The target is a pentapeptide repeat-containing protein, and the binder is a nanobody whose residues are numbered straight along the chain. The site is chemically mixed. Target residues Val35, Val55 and Tyr75 offer greasy surface, Asp37, Arg38 and Glu78 carry charge, and the loop from Phe71 to Gly77 exposes backbone groups that can hydrogen-bond. A binder has to satisfy all three at once. Whether each edit helps or harms binding is a computer prediction, as are the structures, and no experiment has checked either.

Target sequence: MAEGTFKKVNFKEAVLSKAYAKAADFEGADFSNAVVDRVSFDGSNLKGSIFSNAVLSGTSFVGADLTDSDFTDTYMGEFNLRELCKNPTLKGTNPVTQAPTKESAGCK

Starting nanobody, the first working design: QVQLQESGGGLVQAGGSLTLSCAVSGLTSSINAMGWFRQAPGKEREFVAAIIKIKDRTYYTDSVKGRFTISRDNAKNTVFLQMNSLKPEDTAVYYCAAKQKKGKMVIDGAGSYDYWGQGTQVTVSS

The predicted pose of the binder on its target:
Amino acid sequence: MAEGTFKKVNFKEAVLSKAYAKAADFEGADFSNAVVDRVSFDGSNLKGSIFSNAVLSGTSFVGADLTDSDFTDTYMGEFNLRELCKNPTLKGTNPVTQAPTKESAGCK
Amino acid sequence: QVQLQESGGGLVQAGGSLTLSCAVSGLTSSINAMGWFRQAPGKEREFVAAIIKIKDRTYYTDSVKGRFTISRDNAKNTVFLQMNSLKPEDTAVYYCAAKQKKGKMVIDGAGSYDYWGQGTQVTVSS
Repeated sequence: MAEGTFKKVNFKEAVLSKAYAKAADFEGADFSNAVVDRVSFDGSNLKGSIFSNAVLSGTSFVGADLTDSDFTDTYMGEFNLRELCKNPTLKGTNPVTQAPTKESAGCK
Repeated sequence: QVQLQESGGGLVQAGGSLTLSCAVSGLTSSINAMGWFRQAPGKEREFVAAIIKIKDRTYYTDSVKGRFTISRDNAKNTVFLQMNSLKPEDTAVYYCAAKQKKGKMVIDGAGSYDYWGQGTQVTVSS
């Protein structure tokens, strides 16, 4: 998955645990209800992506573009949530789900 | 309503093993995750391990990885914590916890858990 192109791909309910997804294009990809724990999305384009109800424990988003993403009702560790909330691109509103991005993640 | 009852605590020599059990009763069909927390004298309650309903994924605090194993027996509504290679630093009251409500979960955060047991003492002597 690293450096690949997966725009608007349907990953609903997929199991992607420990996947290497660095520096890839996932714009508009749908990970709702997926098991996406222990994955690296570092440096990836995740604009408009959907993670609603996804398992994200141990997953990294360092340097990822999270503009307009949806993180509603995710499963995360405390450390991973703090790191997610530091991402400066965690803003906007998902065009499909209408979720406000920062609020959906449970950040202040 | 959910009730949790821990058992299996006790006194054990360093290097030994114990199995903790958590019997779950009441409205058990909607439980989405189970966890173990512990509290040593003078310290804050800390996360030990969790198992979530989604694909039975398990999570551990770093200090117990490779030594402790969380599991469950769906037929008996029981969650277990197998504790091997015990150290004096593992001495604590161990609490079973359950998350029943759907929604966002901080897996290692005590605030995400809705129900708590009374605790069972584990004492590891050198």

In the starting model, CDR2 covers the greasy patch with Ile52 and Ile54, while Arg57 forms a salt bridge with the target's Asp37. CDR3, from Lys104 to Asp108, runs along the target's 73–78 stretch.

## D108K

**Problem:** Asp108 of the binder sits in CDR3, close to the target's Glu78. If you have time, could you check for me whether D108K gives the target a stronger partner than the working design?

**Solution:** No, a much weaker one is predicted, so Asp108 stays. Asp108 packs on the target's Gly77 and its side chain hydrogen-bonds to the backbone of Glu78, although the two acids carry like charges. Lysine would swap that repulsion for attraction, yet the model finds no reliable placement for the variant, so its contacts cannot explain the loss.

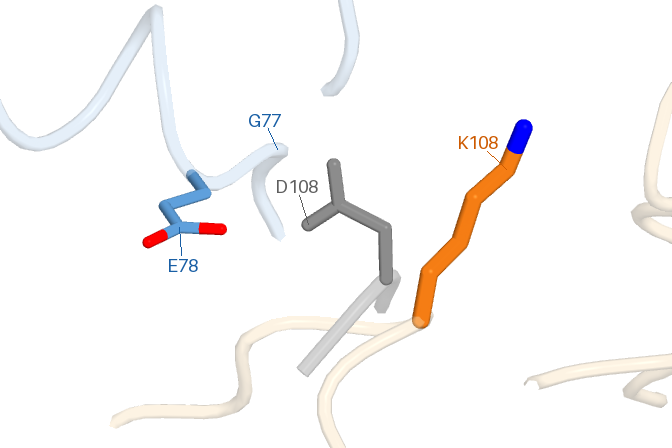
D108K in close-up, with the old side chain gray, the new one orange, and target residues Gly77 and Glu78 blue. In every panel, a dashed line is a polar contact in that particular model; the discussion ignores those that don't recur across predictions.

## G103A

**Problem:** Gly103 lies in the binder's CDR3, near the target's Asp73. Does G103A weaken the interaction between the binder and the target?

**Solution:** Yes, it is predicted to weaken the interaction, and glycine is kept. Gly103 only grazes Asp73, and alanine does the same. The edit adds a single methyl group, and the listed contacts do not show why that costs anything.

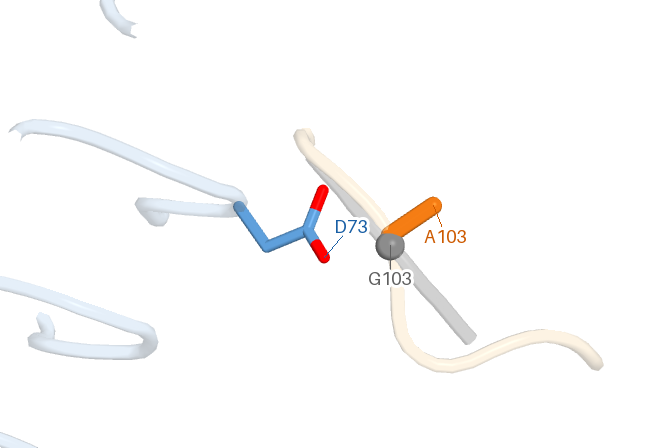
G103A in close-up, with target residue Asp73.

## I54F

**Problem:** Ile54 belongs to the binder's CDR2 and faces the greasy patch. Would the I54F variant hurt the binder's grip on the target?

**Solution:** Yes, it is predicted to weaken binding badly, and the working design is unchanged. Ile54 packs on the target's Val55 and Tyr75. Phenylalanine is also greasy, but larger and aromatic. No dependable pose emerges for it, so the cause stays open; a poor fit for the bulkier ring is one possibility.

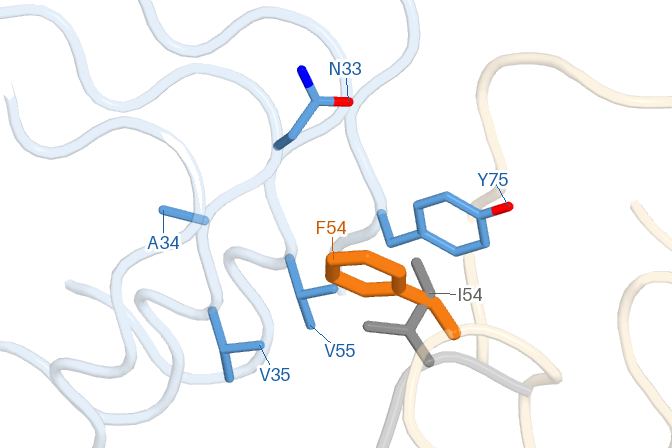
I54F in close-up, with target residues Asn33, Ala34, Val35, Val55 and Tyr75.

## K104N

**Problem:** Lys104 is in the binder's CDR3, among target residues Asp73, Thr74, Leu81 and Ala105. Would ordering K104N give me a better binder than I have now?

**Solution:** Yes, a better binder is predicted, and Asn104 joins the working design. Lys104 hydrogen-bonds to Thr74, reaches the backbone of Ala105 with its side chain, and packs on Leu81 and Ala105. Asn104 keeps the Thr74 bond, while its side chain bonds to the backbone of Phe71 and Ser104. The backbone bond to Asp73 passes from residue 104 to the binder's Gly103. A short, polar amide probably suits these exposed backbone groups better than a long, charged chain.

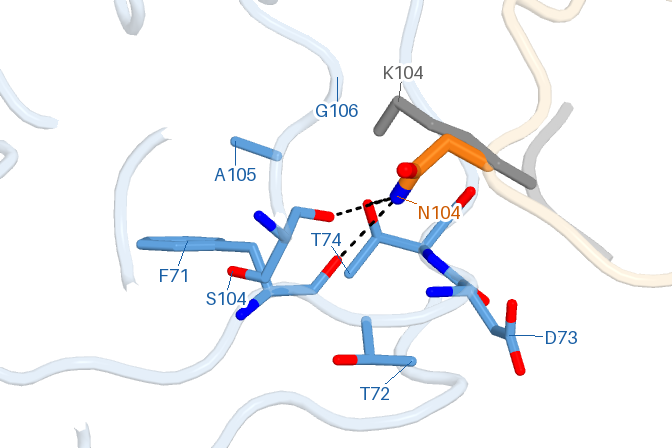
K104N in close-up, with target residues Phe71, Thr72, Asp73, Thr74, Ser104, Ala105 and Gly106.

## D108A

**Problem:** Asp108, in the binder's CDR3, still sits beside the target's Glu78. If you have time, could you check whether D108A, which removes the charge, makes a stronger partner than the working design?

**Solution:** No, a weaker one is predicted, and Asp108 remains. Its side chain hydrogen-bonds to the backbone of Glu78 and packs on that residue; Ala108 makes no steady contact. Small gains appear elsewhere, including Lys55 of the binder packing on the target's Val15, but they do not rescue the variant. Alanine has no polar side-chain group to replace the lost bond, which probably matters more than relief from the like charge.

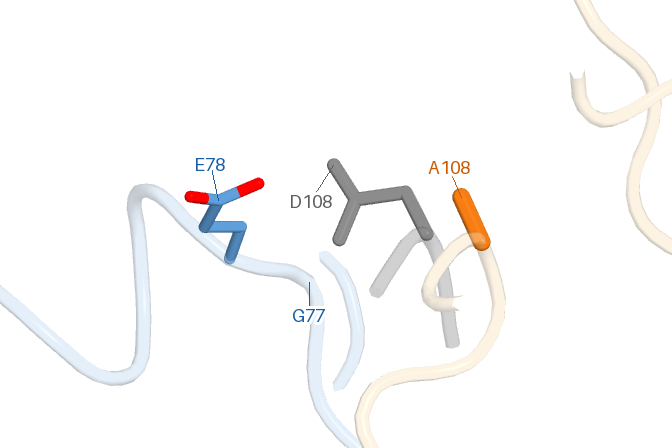
D108A in close-up, with target residues Gly77 and Glu78.

## N104M

**Problem:** Asn104 now occupies its CDR3 position in the binder, facing the target's Phe71, Thr74 and Ser104. Does N104M weaken the interaction between the binder and the target?

**Solution:** Yes, a large weakening is predicted, so asparagine stays. Asn104 bonds to Thr74 and to the backbone of Phe71 and Ser104. Met104 loses all of these and packs on Leu81 instead. The likely reason is polarity: methionine's greasy chain is a poor substitute for an amide here.

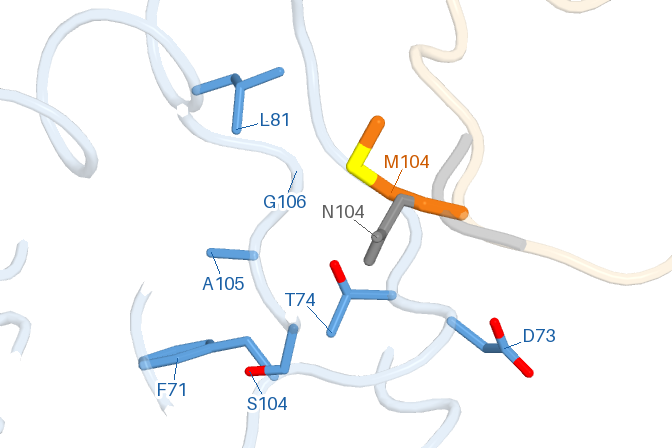
N104M in close-up, with target residues Phe71, Asp73, Thr74, Leu81, Ser104, Ala105 and Gly106.

## G103R

**Problem:** Gly103 of the binder's CDR3 now holds the target's Asp73 through its backbone. Would the G103R variant, with a positive charge near that acid, hurt the binder's grip?

**Solution:** Yes, it is predicted to weaken binding, and Gly103 is retained. The backbone hydrogen bond to Asp73 disappears, and Arg103 merely brushes Asp73 and Thr74, with no salt bridge. Opposite charge alone seems not to make up for the lost bond.

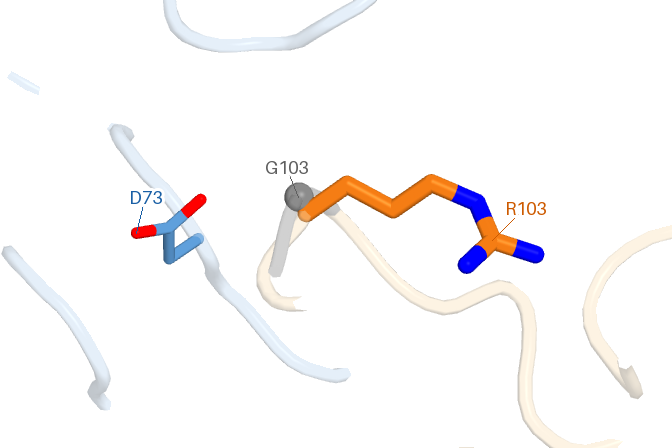
G103R in close-up, with target residue Asp73.

## D108Y

**Problem:** Asp108 in the binder's CDR3 can also be exchanged for a large aromatic residue. Would ordering D108Y give me a better binder than I have now?

**Solution:** No, a much worse binder is predicted, and aspartate holds its place. The bond to the backbone of Glu78 and the packing on that residue both go, leaving Tyr108 in only slight contact with the target's Ser57. Nearby, the binder's Ile107 stops packing on Met76. Tyrosine's bulk may be hard to fit here, though the model does not prove it.

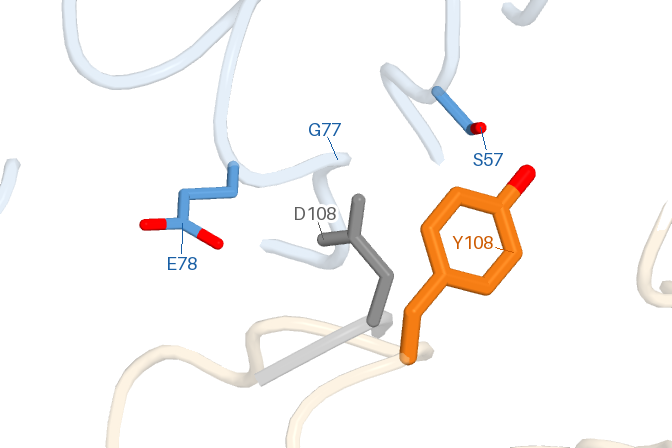
D108Y in close-up, with target residues Ser57, Gly77 and Glu78.

## G103Y

**Problem:** Gly103 of the binder's CDR3 lies against the target's Asp73. If you have time, could you check whether G103Y gives the target a stronger partner than the working design?

**Solution:** No, a far weaker one is predicted, and the glycine is kept. Gly103 offers its backbone to Asp73. With tyrosine the model reaches no trustworthy arrangement, so there are no new contacts to interpret. The size of the added ring is a plausible culprit.

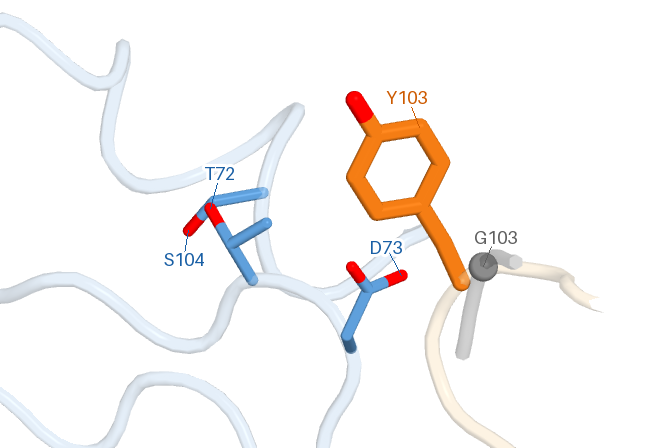
G103Y in close-up, with target residues Thr72, Asp73 and Ser104.

## I52T

**Problem:** Ile52, in the binder's CDR2, faces the target's Val55 and Tyr75. Does I52T weaken the interaction between the binder and the target?

**Solution:** Yes, it is predicted to weaken it greatly, so isoleucine remains. Ile52 packs on both target residues; Thr52 keeps Tyr75 but loses Val55. Two neighbors in the binder also lose packing, Ile54 on Tyr75 and Ile107 on Met76. Threonine is smaller and more polar, which probably suits a greasy patch less well.

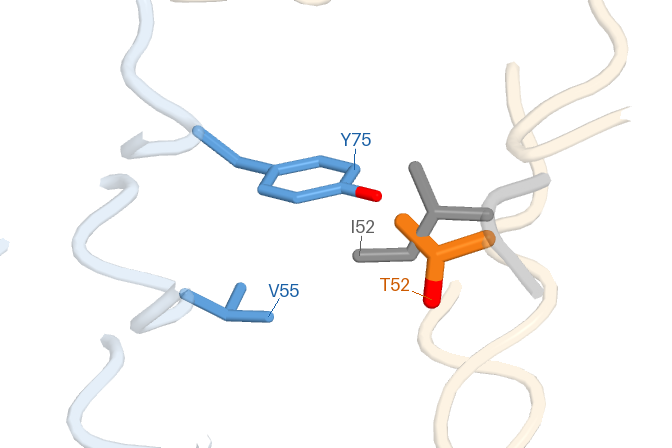
I52T in close-up, with target residues Val55 and Tyr75.

## I107L

**Problem:** Ile107 lies in the binder's CDR3 beside the target's Tyr75 and Met76. Would the I107L variant hurt the binder's grip on the target?

**Solution:** No, it is predicted to improve it, and Leu107 enters the working design. Both side chains pack on Tyr75 and Met76, and both residues keep a backbone-to-backbone bond with Met76. The visible change is in the binder's Tyr59, which gives up a hydrogen bond to Asp37 and packs on Gly77. Leucine and isoleucine are equally large, so a difference in shape may be responsible, but the contacts do not settle it.

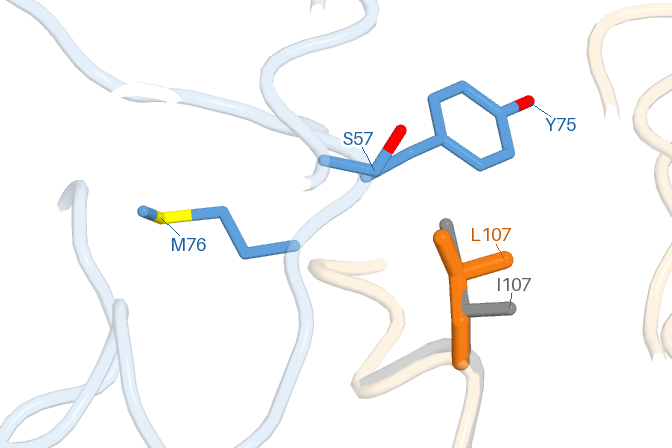
I107L in close-up, with target residues Ser57, Tyr75 and Met76.

## L107F

**Problem:** Leu107 now fills that CDR3 position in the binder. Would ordering L107F give me a better binder than I have now?

**Solution:** No, a much worse binder is predicted, and leucine stays. Phe107 keeps the backbone bond with Met76 and still packs on that residue, but it trades Tyr75 for Ser57 and Gly77. Tyr59 of the binder returns to Asp37 and leaves Gly77. The larger, aromatic side chain probably fits less well, even though it finds contacts.

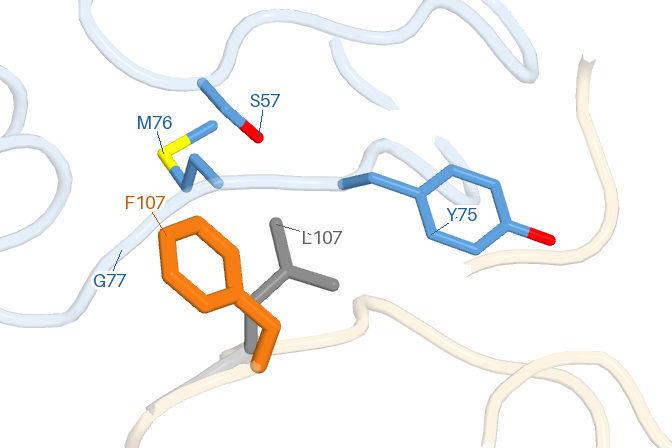
L107F in close-up, with target residues Ser57, Tyr75, Met76 and Gly77.

## L107V

**Problem:** The binder's Leu107, in CDR3, can also be made smaller. If you have time, could you check whether L107V gives the target a stronger partner than the working design?

**Solution:** No, a weaker one is predicted, so Leu107 is kept. Val107 holds the backbone bond with Met76 and the packing on Tyr75, but no longer packs on Met76. Tyr59 again swaps Gly77 for a bond to Asp37. Valine's shorter side chain likely covers too little of the surface.

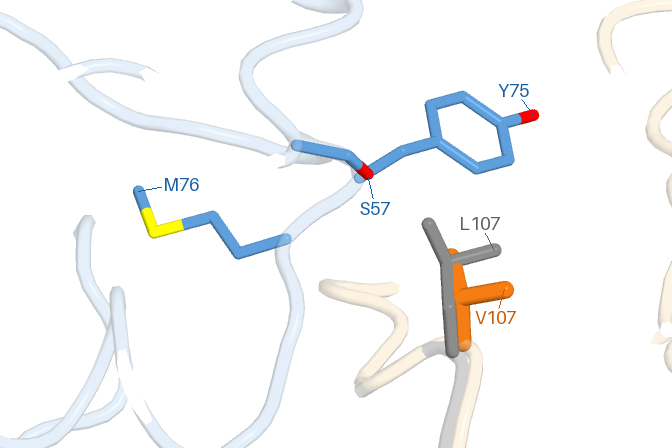
L107V in close-up, with target residues Ser57, Tyr75 and Met76.

## N104P

**Problem:** Asn104 of the binder's CDR3 bonds to Thr74 and to the backbone of Phe71 and Ser104, and packs on Ala105. Does N104P weaken the interaction between the binder and the target?

**Solution:** Yes, a large weakening is predicted, and asparagine remains. Pro104 keeps only the packing on Ala105. Elsewhere in the binder, Tyr59 loses Gly77 and Leu107 loses Met76. Proline's side chain has no polar group, so it cannot replace asparagine's hydrogen bonds.

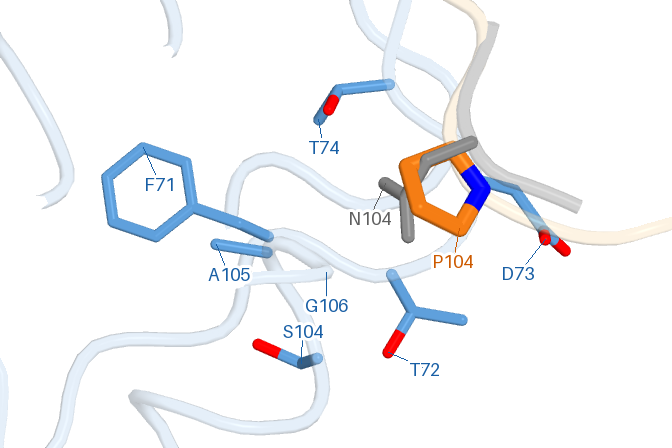
N104P in close-up, with target residues Phe71, Thr72, Asp73, Thr74, Ser104, Ala105 and Gly106.

## Y59T

**Problem:** Tyr59, in the binder's CDR2, rests against the target's Ser57 and Gly77. Would the Y59T variant hurt the binder's grip on the target?

**Solution:** Yes, it is predicted to weaken binding, and tyrosine stays. Tyr59 packs on both residues, whereas Thr59 makes no lasting contact. Threonine is much smaller and has no aromatic ring, so it probably cannot cover the same surface.

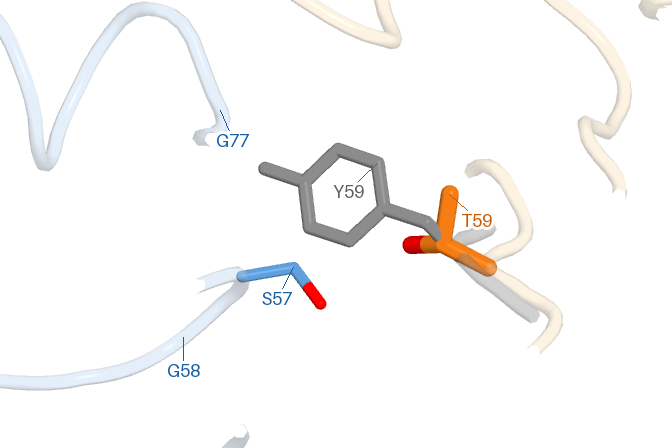
Y59T in close-up, with target residues Ser57, Gly58 and Gly77.

## Y59D

**Problem:** The same CDR2 tyrosine of the binder can be replaced by a small acid. Would ordering Y59D give me a better binder than I have now?

**Solution:** No, a much worse binder is predicted, and Tyr59 is retained. Asp59 just touches Ser57. The binder's Thr58 gains a backbone bond to Arg38, but Leu107 stops packing on Tyr75 and Met76. Losing the broad ring is again the likely problem.

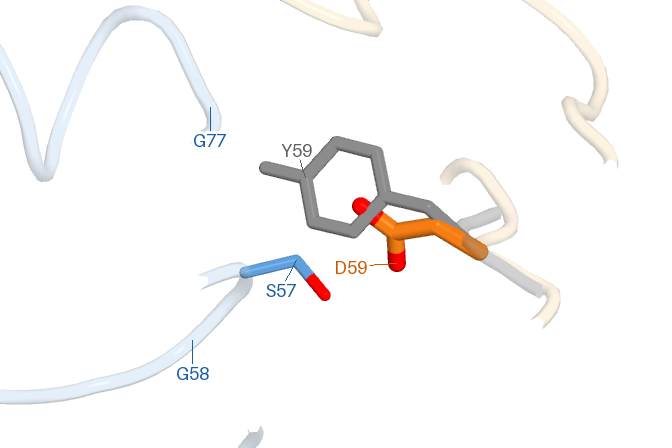
Y59D in close-up, with target residues Ser57, Gly58 and Gly77.

## What this target wants from a binder

The best design carries K104N and I107L, and is predicted to bind far better than the starting nanobody.

Final sequence: QVQLQESGGGLVQAGGSLTLSCAVSGLTSSINAMGWFRQAPGKEREFVAAIIKIKDRTYYTDSVKGRFTISRDNAKNTVFLQMNSLKPEDTAVYYCAAKQKKGNMVLDGAGSYDYWGQGTQVTVSS

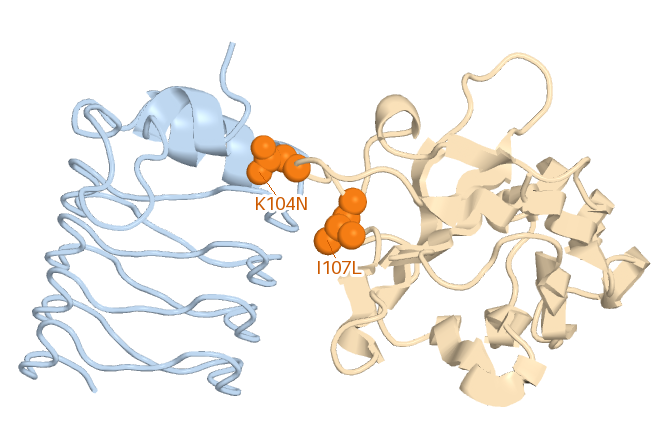
The whole final complex, with the target pale blue, the binder pale orange, and side chains that differ from the start as orange spheres.

The predictions favor a greasy CDR2 against Val55 and Tyr75: isoleucine at 52 rather than threonine, and isoleucine at 54 rather than phenylalanine. They favor tyrosine at 59, where two small replacements lose its packing. Arg57 pairs with Asp37 in the model, but no edit tests it.

In CDR3, position 104 calls for a compact polar side chain that can bond to the target's backbone; asparagine is preferred to lysine, methionine and proline. Position 107 favors leucine over isoleucine, valine and phenylalanine, so greasiness alone is not enough. Position 103 is best left as glycine, since alanine, arginine and tyrosine are all predicted to do worse. At 108, aspartate is worth keeping despite its like-charged neighbor Glu78: lysine, alanine and tyrosine all lose ground, though only the last two leave readable contacts.

The things to avoid are bulk at 103, greasy side chains at 104, and judging position 108 by charge alone.